The target is a putative quinol monooxygenase from an unclassified Vibrio, possibly a single domain of the protein. The binder is a nanobody, numbered sequentially along its chain.

Target sequence: MANLTILAKIEAKPGQSEFVKQEVLKLVTPSRQDEGCIEYRLQADNNNDGLFVMFEVWQSSEMLKKHMETEHFQAFVKNTEGKIEPLVVNEMTELA

Starting nanobody: EVQLVESGGGLVQAGGSLRLSCVASGITKPRIQMAWYRQPPGNERDWVATIIFGVTFYADSVKGRFTVSRDNAKNTLYLQMNSLEPEDTATYYCWDQQNKIWGQGTLVTVSS

The predicted pose of the binder on its target:
Amino acid sequence: MANLTILAKIEAKPGQSEFVKQEVLKLVTPSRQDEGCIEYRLQADNNNDGLFVMFEVWQSSEMLKKHMETEHFQAFVKNTEGKIEPLVVNEMTELA
Amino acid sequence: EVQLVESGGGLVQAGGSLRLSCVASGITKPRIQMAWYRQPPGNERDWVATIIFGVTFYADSVKGRFTVSRDNAKNTLYLQMNSLEPEDTATYYCWDQQNKIWGQGTLVTVSS
Repeated sequence: MANLTILAKIEAKPGQSEFVKQEVLKLVTPSRQDEGCIEYRLQADNNNDGLFVMFEVWQSSEMLKKHMETEHFQAFVKNTEGKIEPLVVNEMTELA
Repeated sequence: EVQLVESGGGLVQAGGSLRLSCVASGITKPRIQMAWYRQPPGNERDWVATIIFGVTFYADSVKGRFTVSRDNAKNTLYLQMNSLEPEDTATYYCWDQQNKIWGQGTLVTVSS
């Protein structure tokens, strides 16, 4: 099966940018250790300090599902409850 | 156009259960990410639960009592609500992230 490319948008609500930044940063190292993780790279928007994008590549959709079930991902969701807009997860095809 | 129609709301006593349904029609995009929200009387809309790629997430206030599931053949998202408390009284809304659309809501009233 082809690898799965993901762009996950995390947008902090007003006043929550620094808190959300720290929570999303805590995801990086444990997520890179999750089974099937090929890429896990956090981006910050240069013009919106509350907007973050995680660029991810997974070996399969099953591995992505397992990642989202981990304690570190579940903790991220719990800790950011009420502080972010709903997560936006886009499944992507690499074109170039 | 995608339309979401919630149903299953009603009056229930504390400790009781209800199952809400959200039926989608006019599908134009994959429905990968959907959510339930609720708006208590006189308050803002609060997040209840989300399903992304079949993985579910819950607000702390409902975890262990509420369960999201879906039936892809019927284009239906469910919210099973157990051990209901008066604080669960709200209008419940379904949200489809890919299509950027809300349902019209279904009212749940939990009496003491």

The site pairs a helical face, including target L64, M68, F73 and V77, with the neighbouring strand around V89. Binder CDR2 residues I52, F53, V55 and F57 cover this surface, while CDR1 Q33 hydrogen-bonds to the backbone of target L87 and V89. Structures and outcomes are computed, not measured: each effect comes from comparing predicted interfaces. Every candidate is judged against the parent sequence, the best design so far.

## Candidate 1

With F53Y/V55W, the modelled interface deteriorates. In the parent, binder F53 rests on target I6, L64, V89 and E91, and V55 on K65, M68 and E69. The added hydroxyl or the bulky indole may disturb this fit, but no reliable pose emerges to show which.

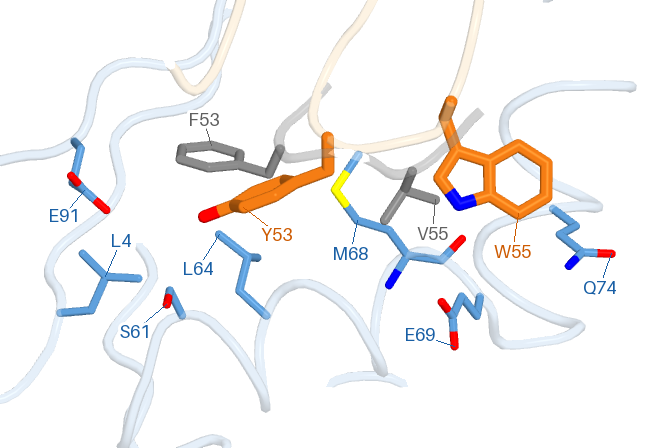
F53Y/V55W near target L64, M68, E69 and E91, with old side chains gray, new ones orange and target residues blue. Here and below, any dashes link polar atoms that lie close in one sampled model; the description keeps to bonds found in a majority of the models.

## Candidate 2

I52F/A59P gives a predicted loss. Binder I52 normally lies against target M68 and V89, while A59 only grazes E81. The candidate cannot be placed with confidence, leaving the roles of the aromatic ring and the backbone-restricting proline unresolved.

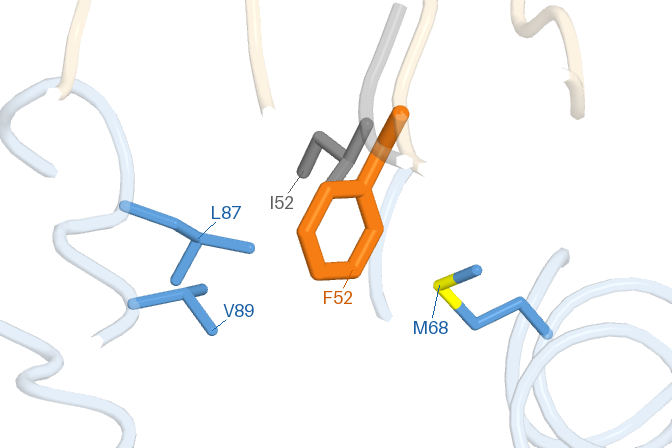
I52F beside target M68, L87 and V89.

## Candidate 3

F57I leaves the modelled interface essentially unchanged, and the parent stays. Isoleucine keeps target F73 and V77 but gives up M68 and Q74, suggesting that a smaller hydrophobic side chain suffices here.

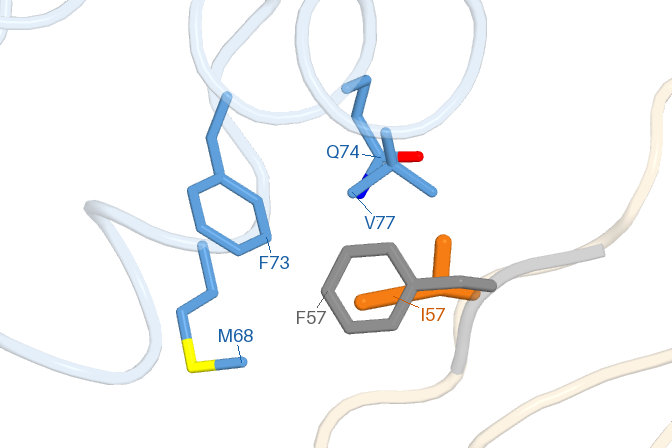
F57I among target M68, F73, Q74 and V77.

## Candidate 4

I32L is predicted to be neutral and is not kept. This CDR1 position loses its faint contact with target E91. Binder Q33 and Y37 gain packing on target V89 and P86, while binder F53 leaves target I6, changes that may offset each other.

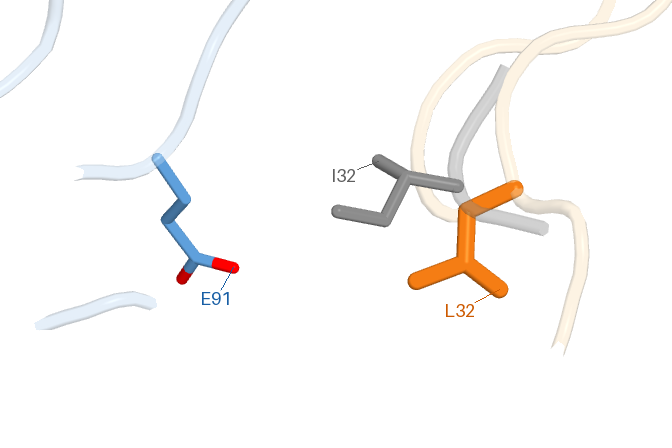
I32L near target E91.

## Candidate 5

For I52L/G54R, the modelled interface deteriorates and the pose becomes uncertain. Leucine reshapes the contact with target M68 and V89, while arginine replaces a flexible CDR2 glycine beside target K65. Charge repulsion is plausible, but neither substitution is isolated.

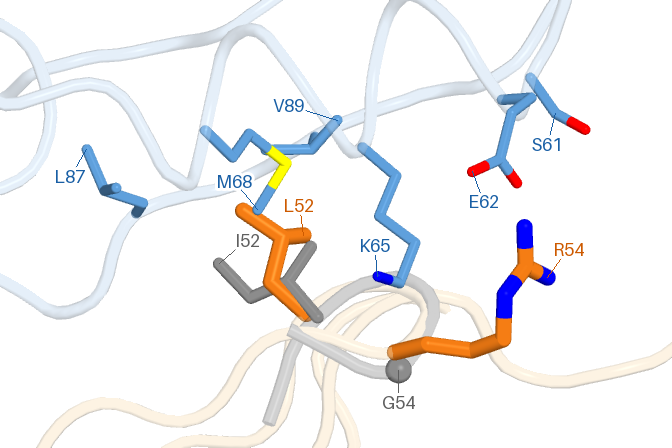
I52L/G54R near target K65, M68 and V89.

## Candidate 6

F53Y/F57R brings a large predicted loss, with no dependable pose. Both phenylalanines cover largely nonpolar patches, so added polarity may be costly, particularly a charge facing target M68, F73 and V77.

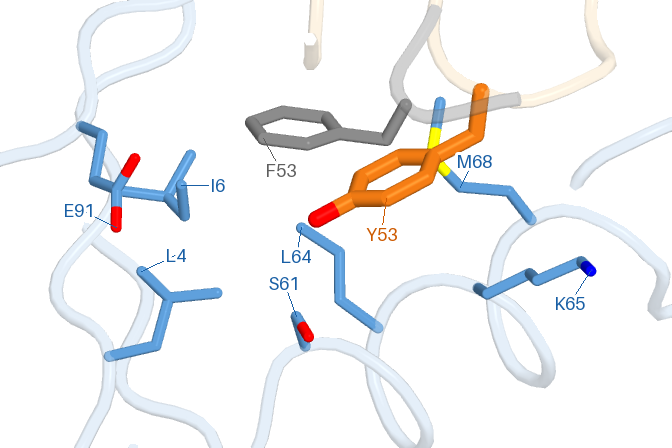
F53Y near target I6, L64 and E91.

## Candidate 7

With V55K alone, the modelled interface deteriorates sharply, and no convincing placement remains. Valine fits against target K65, M68 and E69. A long, charged lysine may suit that spot poorly, despite the nearby glutamate.

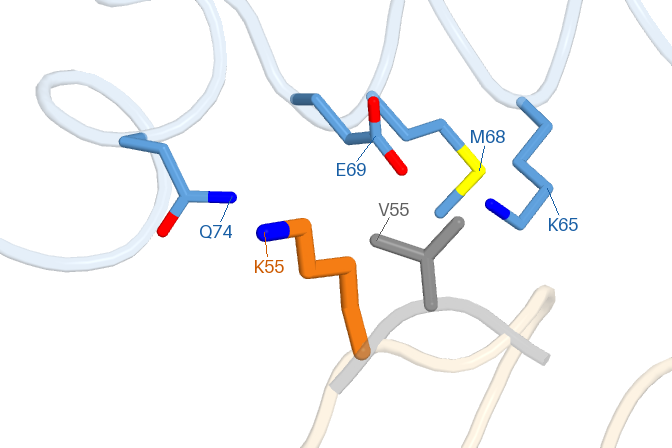
V55K beside target K65, M68 and E69.

## Candidate 8

F53I makes no appreciable difference to the prediction, so the parent stands. Isoleucine retains target V89 and E91 while losing I6 and L64. The aromatic ring appears dispensable.

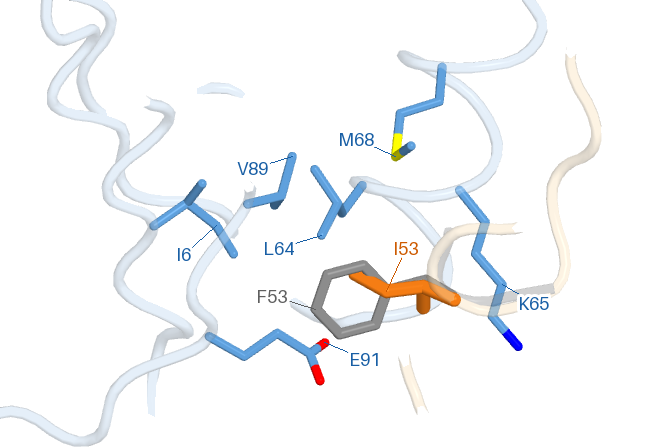
F53I near target I6, L64, V89 and E91.

## Candidate 9

P30G improves the modelled interface and enters the parent sequence. Proline makes no stable target contact and glycine merely brushes target E91, so the effect is probably indirect, through a more flexible CDR1. The pose shifts, and CDR3 Q97 and Q98 hydrogen-bond to target N90 and the E91 backbone, respectively. Binder F57 trades target F73 for L87, and binder F53 leaves target I6.

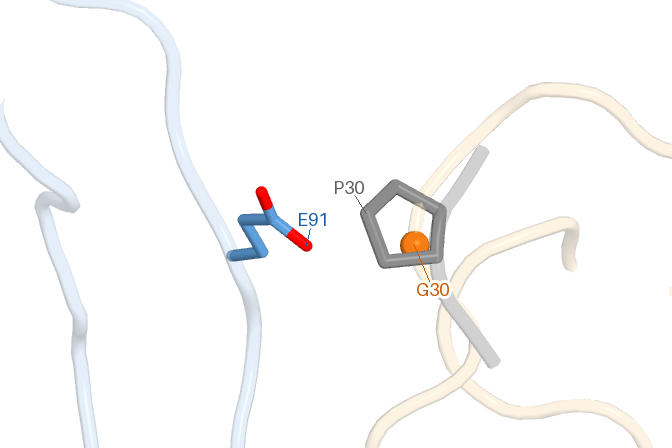
P30G near target E91, with the old binder laid onto the new pose.

## Candidate 10

G30Y/Q98H produces a predicted loss. Tyrosine finds no lasting contact, and histidine only skims target V89, giving up glutamine's packing and backbone hydrogen bond at E91. The binder shifts, also breaking its Q97 bond to target N90. A weaker hold on the strand may explain the result.

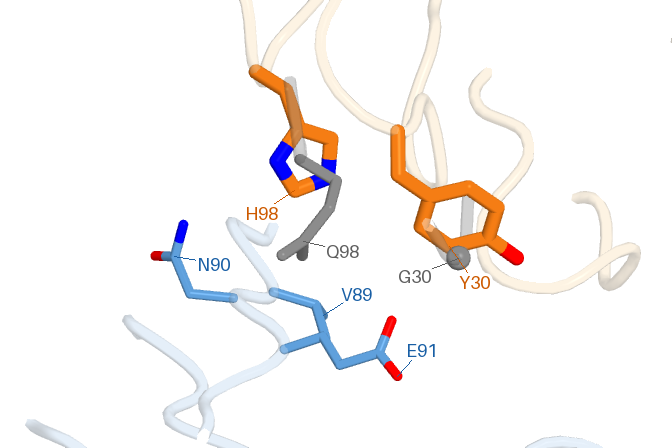
G30Y/Q98H near target V89, N90 and E91.

## Candidate 11

The modelled interface deteriorates with I52V/F57I. Valine still packs on target M68 and adds V89, but isoleucine barely reaches V77 and L87, where phenylalanine sat firmly. The pose moves, and binder Q97 and Q98 lose their strand hydrogen bonds. F57I was neutral earlier, so the pairing or the changed parent may matter.

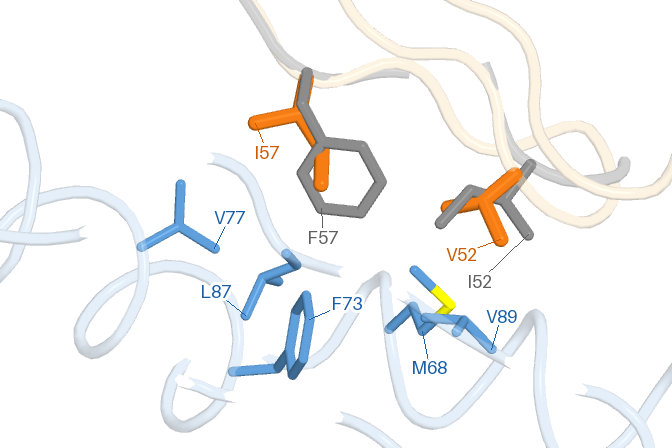
I52V/F57I near target M68, V77, L87 and V89, with the old binder laid onto the new pose.

## Candidate 12

F53W results in a predicted loss. In this parent, phenylalanine lies on target S61, L64 and K65; tryptophan keeps S61 and L64 but leaves K65. New contacts elsewhere, including binder Q33 on target V88, do not compensate. The indole may be too bulky against this helix.

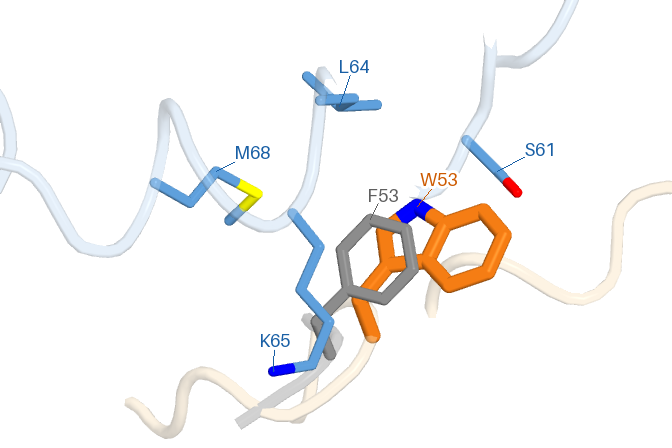
F53W beside target S61, L64 and K65.

## Candidate 13

Under I32H/F53T, the modelled interface deteriorates. Histidine loses isoleucine's packing on target E91, and threonine leaves S61, L64 and K65 for E91. The shifted pose also lacks the hydrogen bonds from binder Q97 and Q98. Both substitutions add polarity, and their effects cannot be separated.

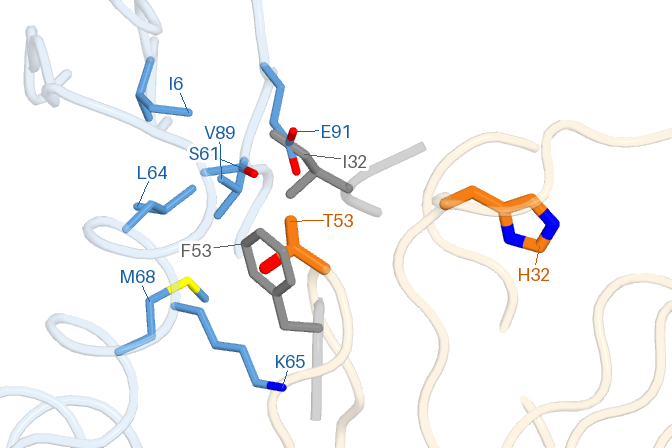
I32H/F53T near target S61, L64, K65 and E91.

## Candidate 14

I32L/F53L yields a predicted gain and becomes the parent sequence. Binder L32 keeps target E91 and adds V89, while L53 holds S61 and L64 but releases K65. The leucines may fit strand and helix better in this pose. I32L alone was neutral in the starting design, and neither substitution can take sole credit.

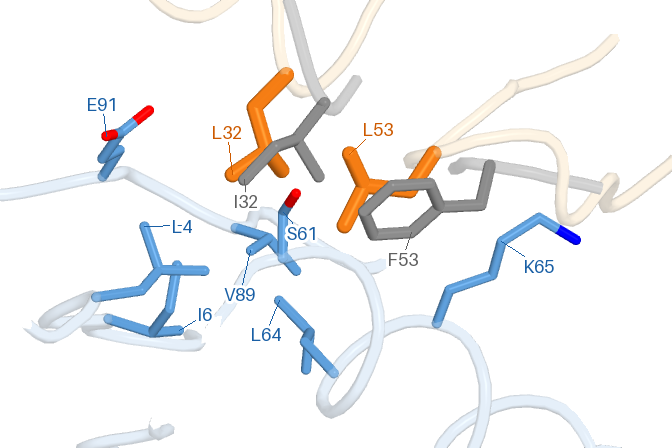
I32L/F53L near target S61, L64, V89 and E91.

## Candidate 15

G54P/V55W causes a large predicted loss and leaves no trustworthy pose. Binder G54 has no consistent target contact, whereas V55 rests on target M68. Proline may distort the CDR2 turn, and tryptophan may crowd the helix.

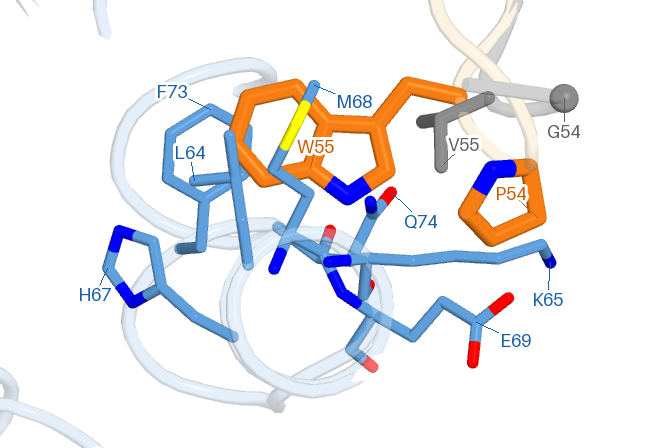
G54P/V55W near target K65, M68 and E69, with the variant laid onto the earlier design's pose.

## Candidate 16

With I52L/Q97N, the modelled interface deteriorates. Leucine preserves the contacts with target M68 and V89. The shorter asparagine abandons target V88 and N90 for packing on P86 and a hydrogen bond to the L87 backbone. As the pose shifts, binder Q33 loses both its bonds to the target backbone, a plausible cost.

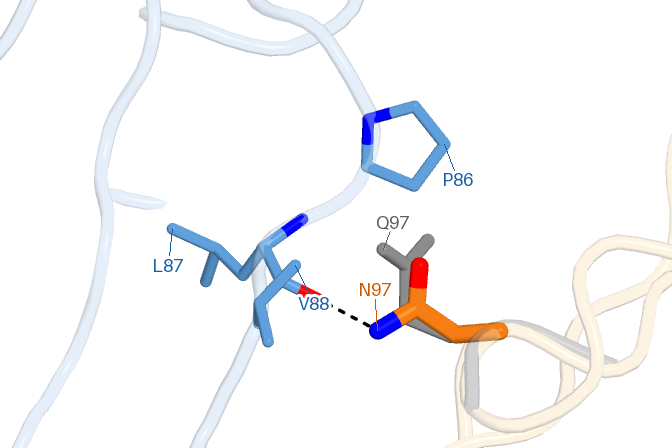
Q97N near target P86, L87 and V88, with the old binder laid onto the new pose.

## Candidate 17

I52W/K100G delivers a large predicted gain, and both substitutions are carried forward. Tryptophan keeps target M68 and V89, adds L64 and hydrogen-bonds to E91, combining a broad nonpolar face with a ring NH donor. CDR3 position 100 stays marginal, grazing target V88 instead of N90.

In the shifted pose, binder Q33 bonds to target E91 and releases the L87 backbone, binder Y37 replaces W47 on target P86, and binder E44 forms a salt bridge with target K13. Binder L32 leaves target E91. The contacts point toward tryptophan, but glycine may also enable the shift.

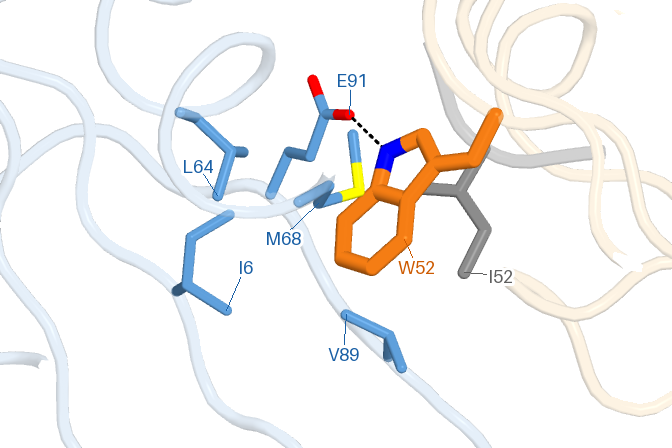
I52W among target L64, M68, V89 and E91.

## Candidate 18

L53F/Q97H gives a predicted loss. Phenylalanine adds target L4 and E91 to leucine's S61, L64 and M68. Histidine keeps the backbone pairing with target V89 and bonds to the L87 backbone, but loses glutamine's packing on both. Binder W52 loses target L64 and its E91 bond, and binder Q33 its bond to the target V89 backbone. The phenyl ring may crowd W52, though histidine could also be responsible.

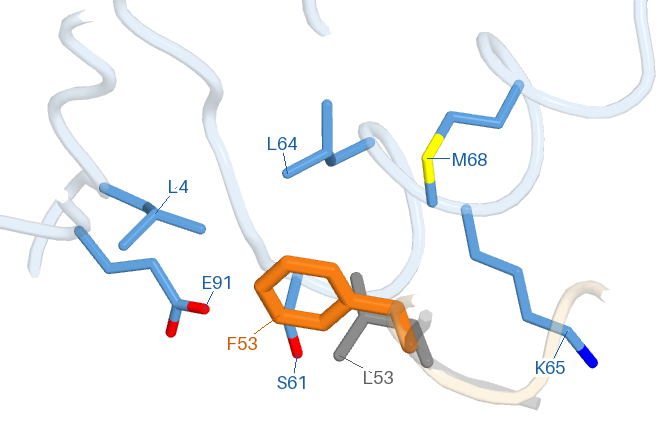
L53F near target L4, L64, M68 and E91.

## What the predictions favor

The best design is candidate 17, carrying P30G/I32L/I52W/F53L/K100G. Its interface is confidently modelled and shows a large predicted gain over the start.

Final nanobody: EVQLVESGGGLVQAGGSLRLSCVASGITKGRLQMAWYRQPPGNERDWVATIWLGVTFYADSVKGRFTVSRDNAKNTLYLQMNSLEPEDTATYYCWDQQNGIWGQGTLVTVSS

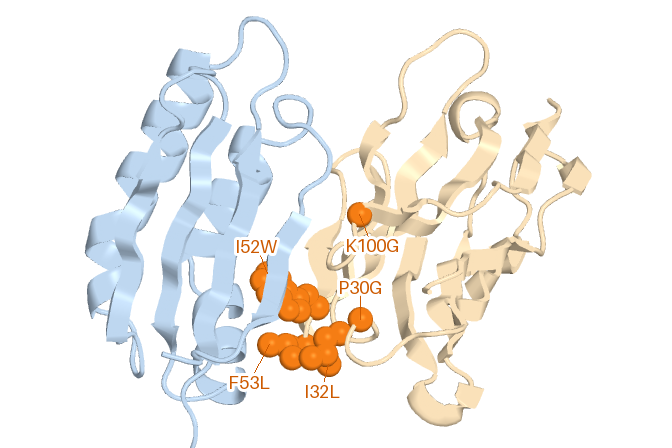
The final complex, with the target pale blue, the binder pale orange and side chains that differ from the start as orange spheres.

The predictions favor a hydrophobic CDR2 over the target's helical face. Binder W52 spans target L64, M68 and V89 and donates a hydrogen bond to E91. Beside it, position 53 suits a medium-sized nonpolar residue such as leucine, 55 a compact valine, and 57 a hydrophobic side chain, preferably phenylalanine, over target F73 and V77.

Along the target strand, they favor hydrogen bonding: binder Q33 to target V89 and E91, and binder W95, Q97 and Q98 to target L87, V89 and N90, respectively. Glycine at binder position 30 seems to help indirectly. At the margins, binder Y37, W95 and W102 cover target P86, and binder E44 and D60 pair with target K13 and K78.

The clearest substitutions to avoid are lysine at binder 55 and tryptophan at 53, each a predicted loss alone. Tested only in pairs, polar residues at 53, arginine at 54 or 57, proline at 54, tryptophan at 55 and replacements of Q97 or Q98 also look unfavorable.